The target is a GyrI-like small molecule binding domain-containing protein from Actinomycetota.

Target sequence: MKIVSGPEVVRRTEVPYVAFRDRVPFKGFATHTTAMHGELARWLKRHPVDVTGPQFLRLHVIDLSDRATVSVAVPVGSADAAAQVVEGDEDSRMVADVVPAGRYATLTYMNHGVKANLALTKWCAAQGHEIERLRDDTGNTFVARLETLLTDPAQEPRVARQVVRLDFKLVD

Starting minibinder sequence: MSKAERIEALFDRLMEAVERLAPGSSADEVEGAQFYLWMLYDAGASSERIRRFLARAASGNSEIYRRLEEALD

All structures and binding outcomes here are computed predictions, not measurements.

Is complex formation favoured or disfavoured by A9R, at a binder alanine that only grazes target L64?

Neither; predicted binding is about the same. The arginine rests against L64, apparently to little benefit. The starting design remains the parent, the best design so far, on which each mutant is built.

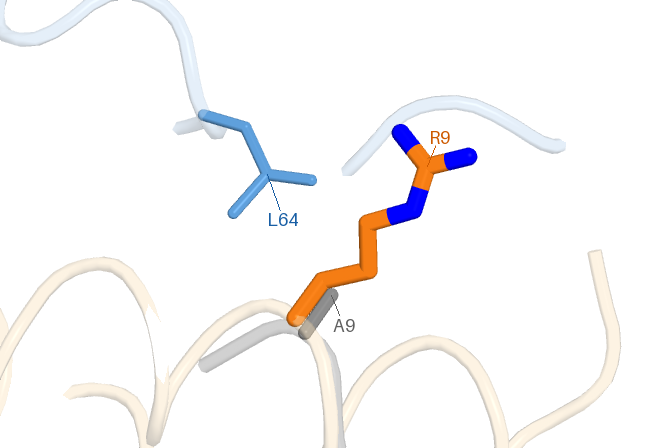
A9R beside target L64, with the old side chain gray, the new one orange and target residues blue. In every panel, a dashed line is a polar contact in that particular model; only those that persist from model to model count as bonds in the text.

Do F35L, E70Y and L72S leave binding better or worse? Binder F35 nestles against target F26, F29 and I62, E70 brushes target K115, and the L72 backbone hydrogen-bonds to target K122.

Worse, by prediction. The contacts at 70 and 72 persist, but the smaller leucine loses target I62, which may explain the decline.

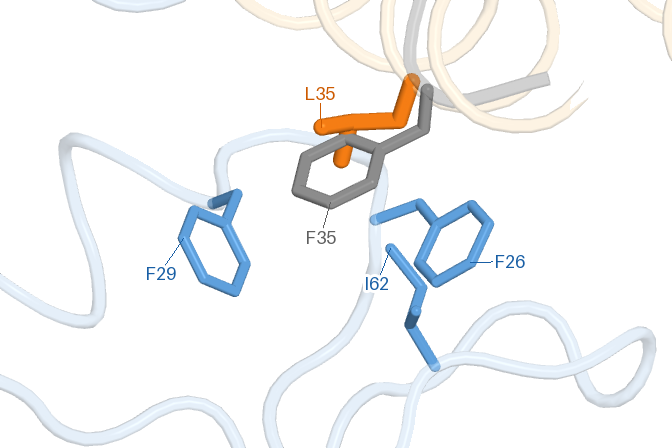
F35L with target F26, F29 and I62.

Is the Q34Y, W38Y, E70D mutant a stronger binder than the parent? Binder Q34 touches target V114, E70 skims target K115, and W38 lies among target I62, N117, L118, F142 and R145, hydrogen-bonding to T121.

Yes, it is predicted to be stronger, and it becomes the parent. Y34 still meets target V114, Y38 hydrogen-bonds to both target T121 and R145, and D70 forms a salt bridge with target K115. The added polar contacts plausibly help, though no edit is tested alone.

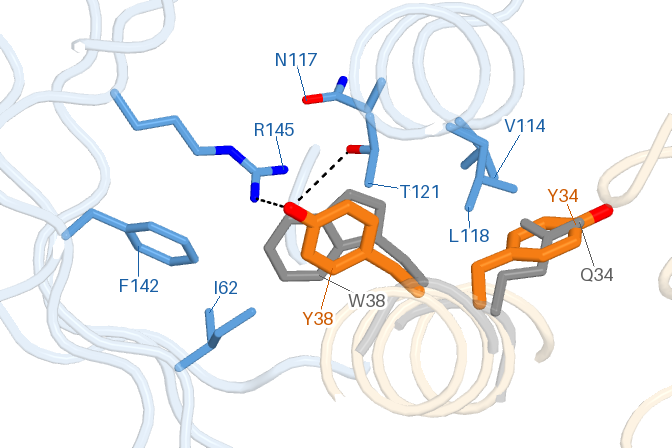
W38Y and Q34Y with target V114, L118, T121 and R145.

Which way does binding move with R13Y, F35Y, L72F and D73P? Binder R13 holds target L64 and D66, F35 sits against target F26, F29 and I62, and L72 and D73 adjoin target K122.

Sharply downward, in the prediction. The mutant cannot be placed reliably on the target, so contacts offer no explanation.

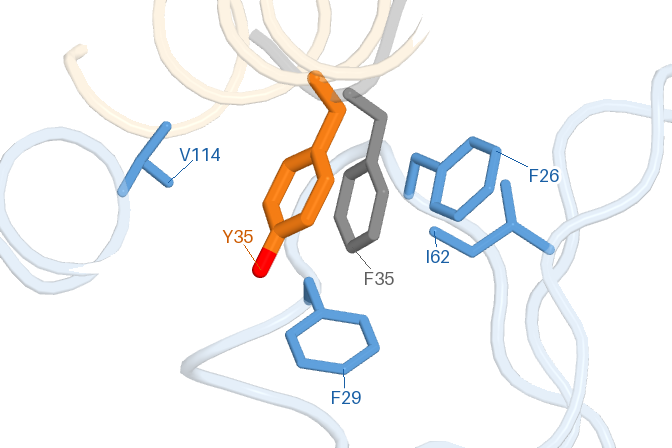
F35Y with target F26, F29, I62 and V114.

True or false: the A9L, L10M, E31K, L72M mutant binds less tightly than the parent? Binder A9 and L10 border target L64, E31 hydrogen-bonds to the backbone of target F29 and A30, and L72 bonds to target K122.

True; predicted binding is far weaker. The binder shifts, and no edited residue keeps a stable contact. Lysine cannot accept hydrogen bonds from backbone amides as glutamate can, making E31K a plausible cause.

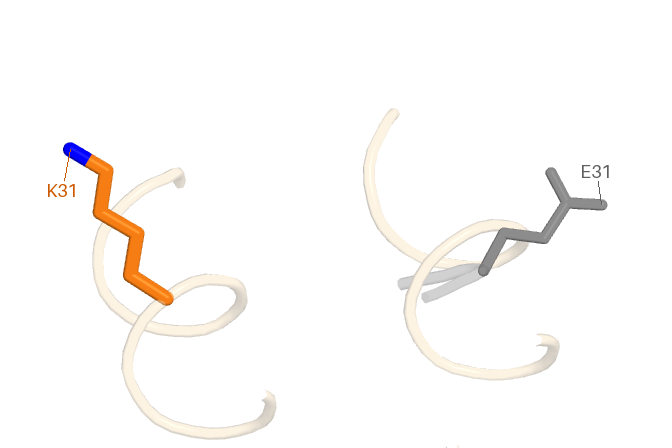
E31K, with the old binder laid onto the new pose and no target residue near enough to draw.

Do R13K, Y34Q, D42N and A71S favour or disfavour the complex? Binder R13 bonds to the backbone of target L64, Y34 touches target V114, D42 pairs with target R133, and A71 grazes target V114, K115 and L118.

They strongly disfavour it in the model. K13 loses the backbone bond, Q34 hardly reaches target V114, and N42 trades a salt bridge for a hydrogen bond. These small losses may add up.

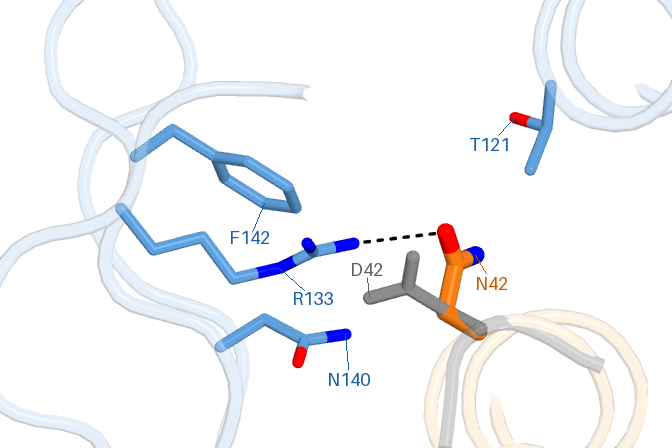
D42N with target T121, R133, N140 and F142.

Is binding better or worse with R13K, E29A, F35L and D73M? Binder R13 engages target L64 and D66, F35 spans target F26, F29 and I62, and E29 and D73 brush target K27 and K122 respectively.

Much worse, as computed. K13 keeps the arginine's contacts, while L35 again misses target I62 and M73 has no lasting partner. Poorer filling at 35 is a likely contributor.

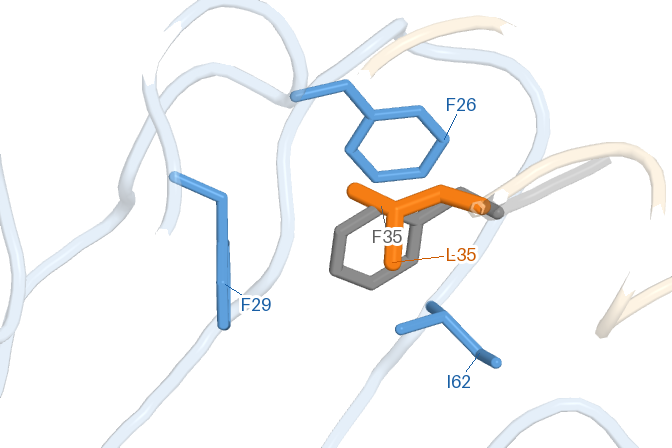
F35L beside target F26, F29 and I62.

Does the F35L, Y38I, M39Q mutant bind more strongly than the parent? All three original residues touch target I62, and binder Y38 also bonds to target T121 and R145.

No, it is expected to be far weaker. The binder slides, its L10 and R13 lose contacts with target L64, and L35 moves to target V114. Removing both rings probably spoils the central fit.

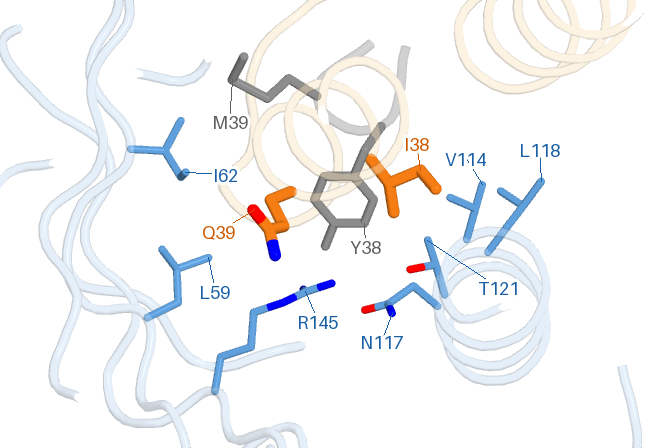
Y38I and M39Q with target L59, I62, N117, L118 and R145.

In which direction does binding move with D42M alone, which replaces the salt-bridge partner of target R133?

Steeply downward, by prediction. The binder adopts a different pose, with M42 against target L59 and I62 and its backbone bonded to target N140. In this parent, the salt bridge seems to help set the orientation.

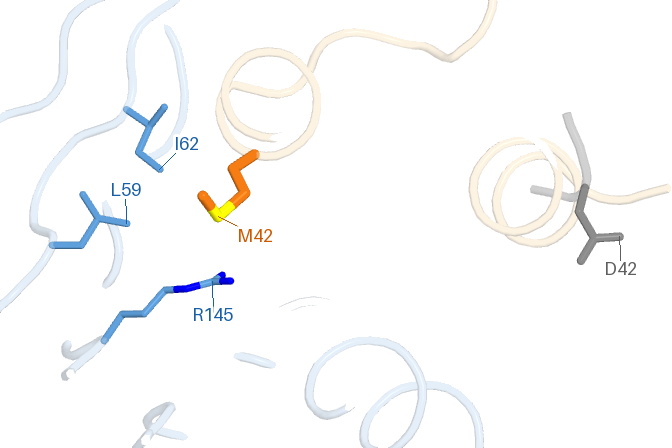
D42M with target L59, I62 and R145, the old binder laid onto the new pose.

True or false: D28N, E29W, Y34V and F35W loosen binding? Binder D28 hydrogen-bonds to target G28 and T31, E29 skims target K27, Y34 meets target V114, and F35 covers target F26, F29 and I62.

True; modelled binding is weaker. W29 leans on target K27 and W35 reaches target L59, but N28 lacks the hydrogen bonds and binder D70 loses its salt bridge. The extra bulk apparently fails to repay those losses.

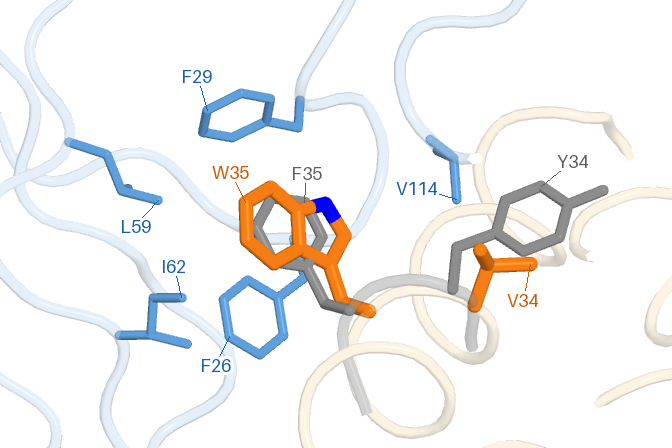
F35W and Y34V with target F26, F29, L59, I62 and V114.

Is complex formation favoured or disfavoured by G32P, at a glycine in the binder's second helix that scarcely reaches target F26 and K27?

Favoured, the prediction says, and this mutant becomes the parent. Proline presses against both residues, and neighbouring binder E31 gains a backbone partner in target G28. Proline often disrupts helices, but here its ring probably fills a gap and may stiffen the backbone.

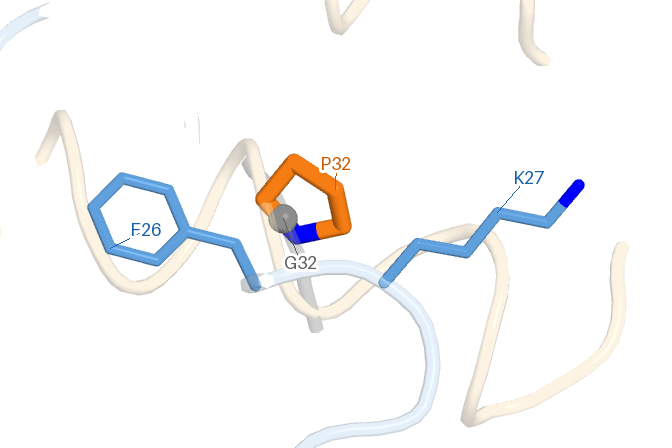
G32P with target F26 and K27.

Does the R6L, R13K, D42M, S47D mutant hold the target better or worse than the parent does? Binder R6 grazes target T138, R13 holds target L64, D42 pairs with target R133, and S47 has no stable contact.

Better, as modelled, and all four edits carry forward. M42 now settles among target T121, I131, R133 and F142. D47 and K13 form salt bridges with target K122 and D66 respectively, while L6 has no steady partner. D42M alone hurt an earlier parent, so its value seems to depend on the accompanying edits or on P32.

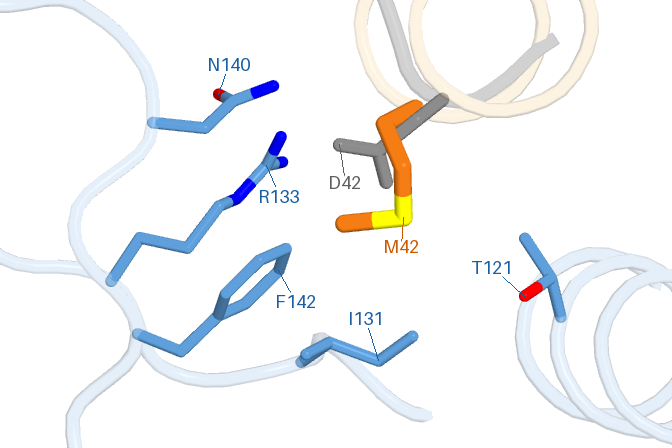
D42M with target T121, I131, R133, N140 and F142.

Is the L10I, Y36L, D70N, A71K mutant stronger than the parent? Binder L10 touches target L64, Y36 contacts target F26, L64 and D66, and D70 pairs with target K115, which A71 brushes.

No, predicted binding is far weaker, and no dependable pose emerges to show why. Removing an acid and adding a lysine near target K115 could create repulsion.

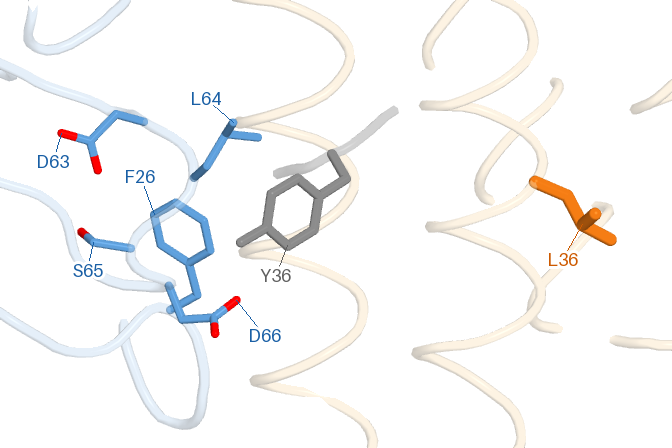
Y36L with target F26, L64 and D66, the mutant laid onto the parent's pose.

Where does binding go with E31R, P32V, M39T and A43V? Binder E31 bonds to the target's G28–A30 backbone, P32 meets target F26 and K27, M39 touches target F26, I62 and D63, and A43 skims target R133.

Far downward, in the model. V32 keeps its contacts and V43 leans on target R133, but R31 loses the backbone bonds and T39 touches only target N140. Those last two changes are the likeliest causes.

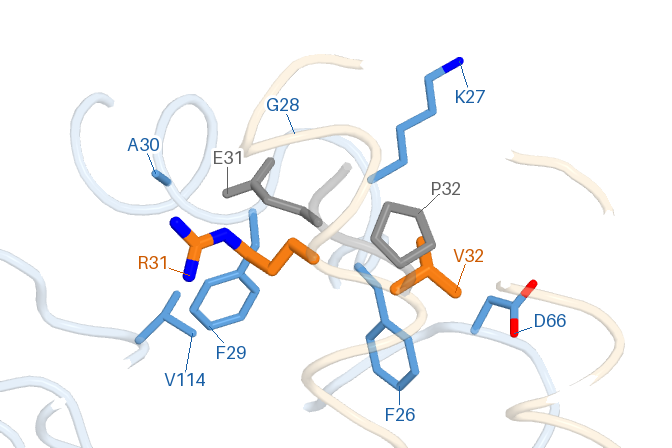
E31R and P32V with target F26, K27, G28, F29 and A30.

True or false: the Y36M, Y38F, A71L mutant binds less tightly? Binder Y36 and Y38 hydrogen-bond to target D66 and R145 respectively, and A71 lies near target V114.

True, and by a large predicted margin. L71 meets target V114 and F38 stays well surrounded, but M36 retains only target F26. Both tyrosines' hydrogen bonds vanish, suggesting that nonpolar contact cannot replace them.

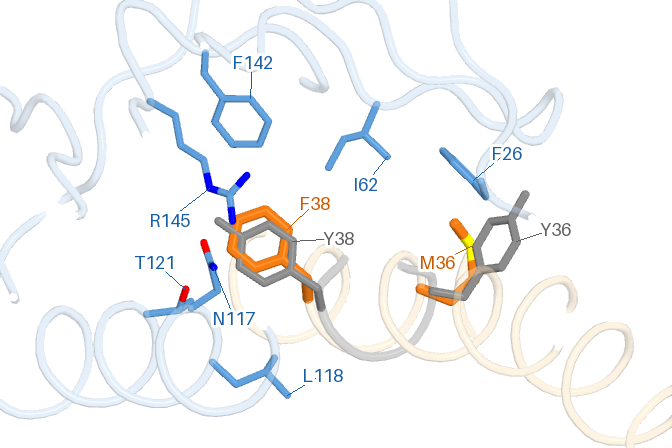
Y38F and Y36M with target F26, I62, T121, F142 and R145.

Do D28Q, E31M, F35E and Y41D favour or disfavour the complex? Binder D28 and E31 grip the target's G28–T31 stretch, F35 covers target F26, F29 and I62, and Y41 rests on target L118 and K122.

They are predicted to disfavour it heavily. The binder shifts, Q28 and M31 disengage, E35 bonds to the backbone of target G28 and F29, and D41 pairs with target R145. The new acids probably suit polar partners better than the surfaces the rings covered.

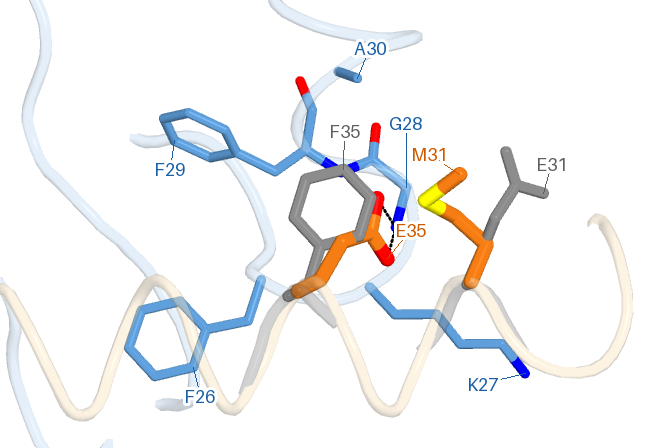
F35E and E31M with target F26 through A30, the old binder laid onto the new pose.

Is binding better or worse after E31D, Y36T and L72F? Binder E31 bonds to target G28–A30, Y36 contacts target F26, L64 and D66, and the L72 backbone bonds to target K122.

Worse, by prediction. F72 gains target L118, but D31 bonds only to target F29, and T36 loses steady contact. Both shorter side chains seem to lack the necessary reach.

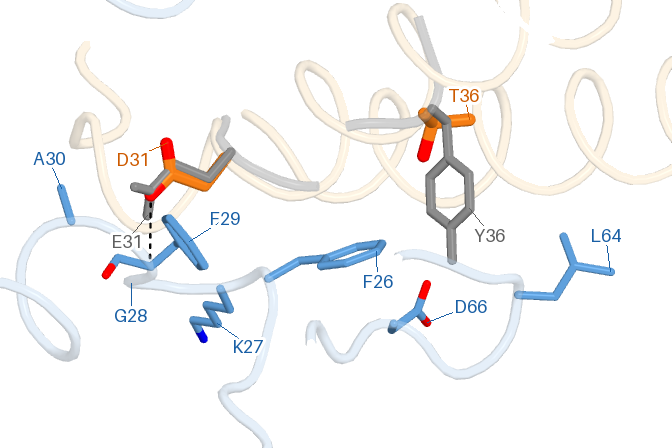
E31D and Y36T with target F26, G28, F29, A30, L64 and D66.

Is the A71S mutant a stronger binder than the parent, whose alanine lightly touches target V114, K115 and L118?

No, predicted binding is about equal, and the parent stays. Serine keeps the same glancing contacts, so this position appears to tolerate a small polar group.

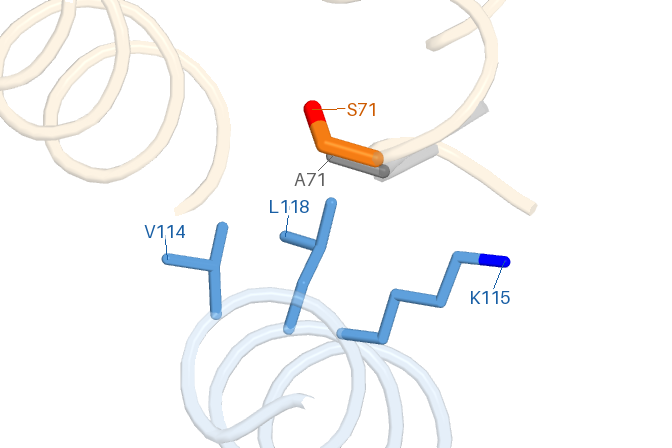
A71S with target V114, K115 and L118.

Which design comes out best overall?

It carries R6L, R13K, G32P, Q34Y, W38Y, D42M, S47D and E70D. Its interface is confidently modelled, and it is predicted to bind far better than the starting design.

Final sequence: MSKAELIEALFDKLMEAVERLAPGSSADEVEPAYFYLYMLYMAGASDERIRRFLARAASGNSEIYRRLEDALD

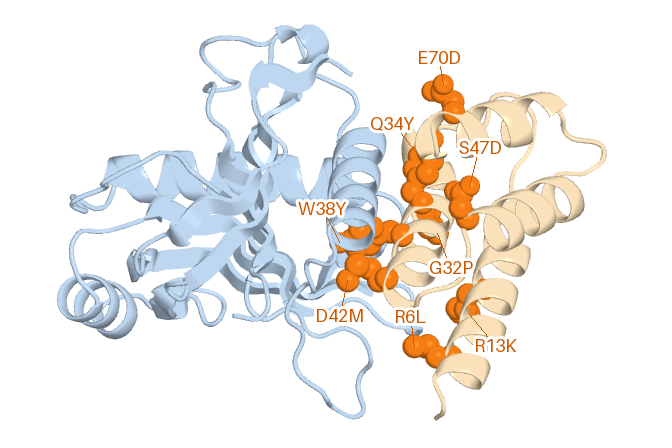
The final complex, with the target pale blue, the binder pale orange and side chains that differ from the start as orange spheres.

What does this target want from a binder?

The predictions favour an interface carried by the binder's second helix, with P32, F35 and M39 covering the nonpolar patch of target F26, F29 and I62. They favour glutamate at 31 to reach the target backbone, aspartate at 28 for target T31, and tyrosines at 36 and 38 that combine ring contact with hydrogen bonds. Binder Y34 and Y41 cover target V114 and L118, while methionine suits 42 only in a supportive context. Around this centre, binder K13, D47 and D70 complement the charges of target D66, K122 and K115.

The predictions argue against shrinking or charging binder F35, shortening E31 or reversing its charge, and removing the hydroxyls at 36 and 38. Most of these preferences are inferred from edits made together; only G32P shows a gain on its own.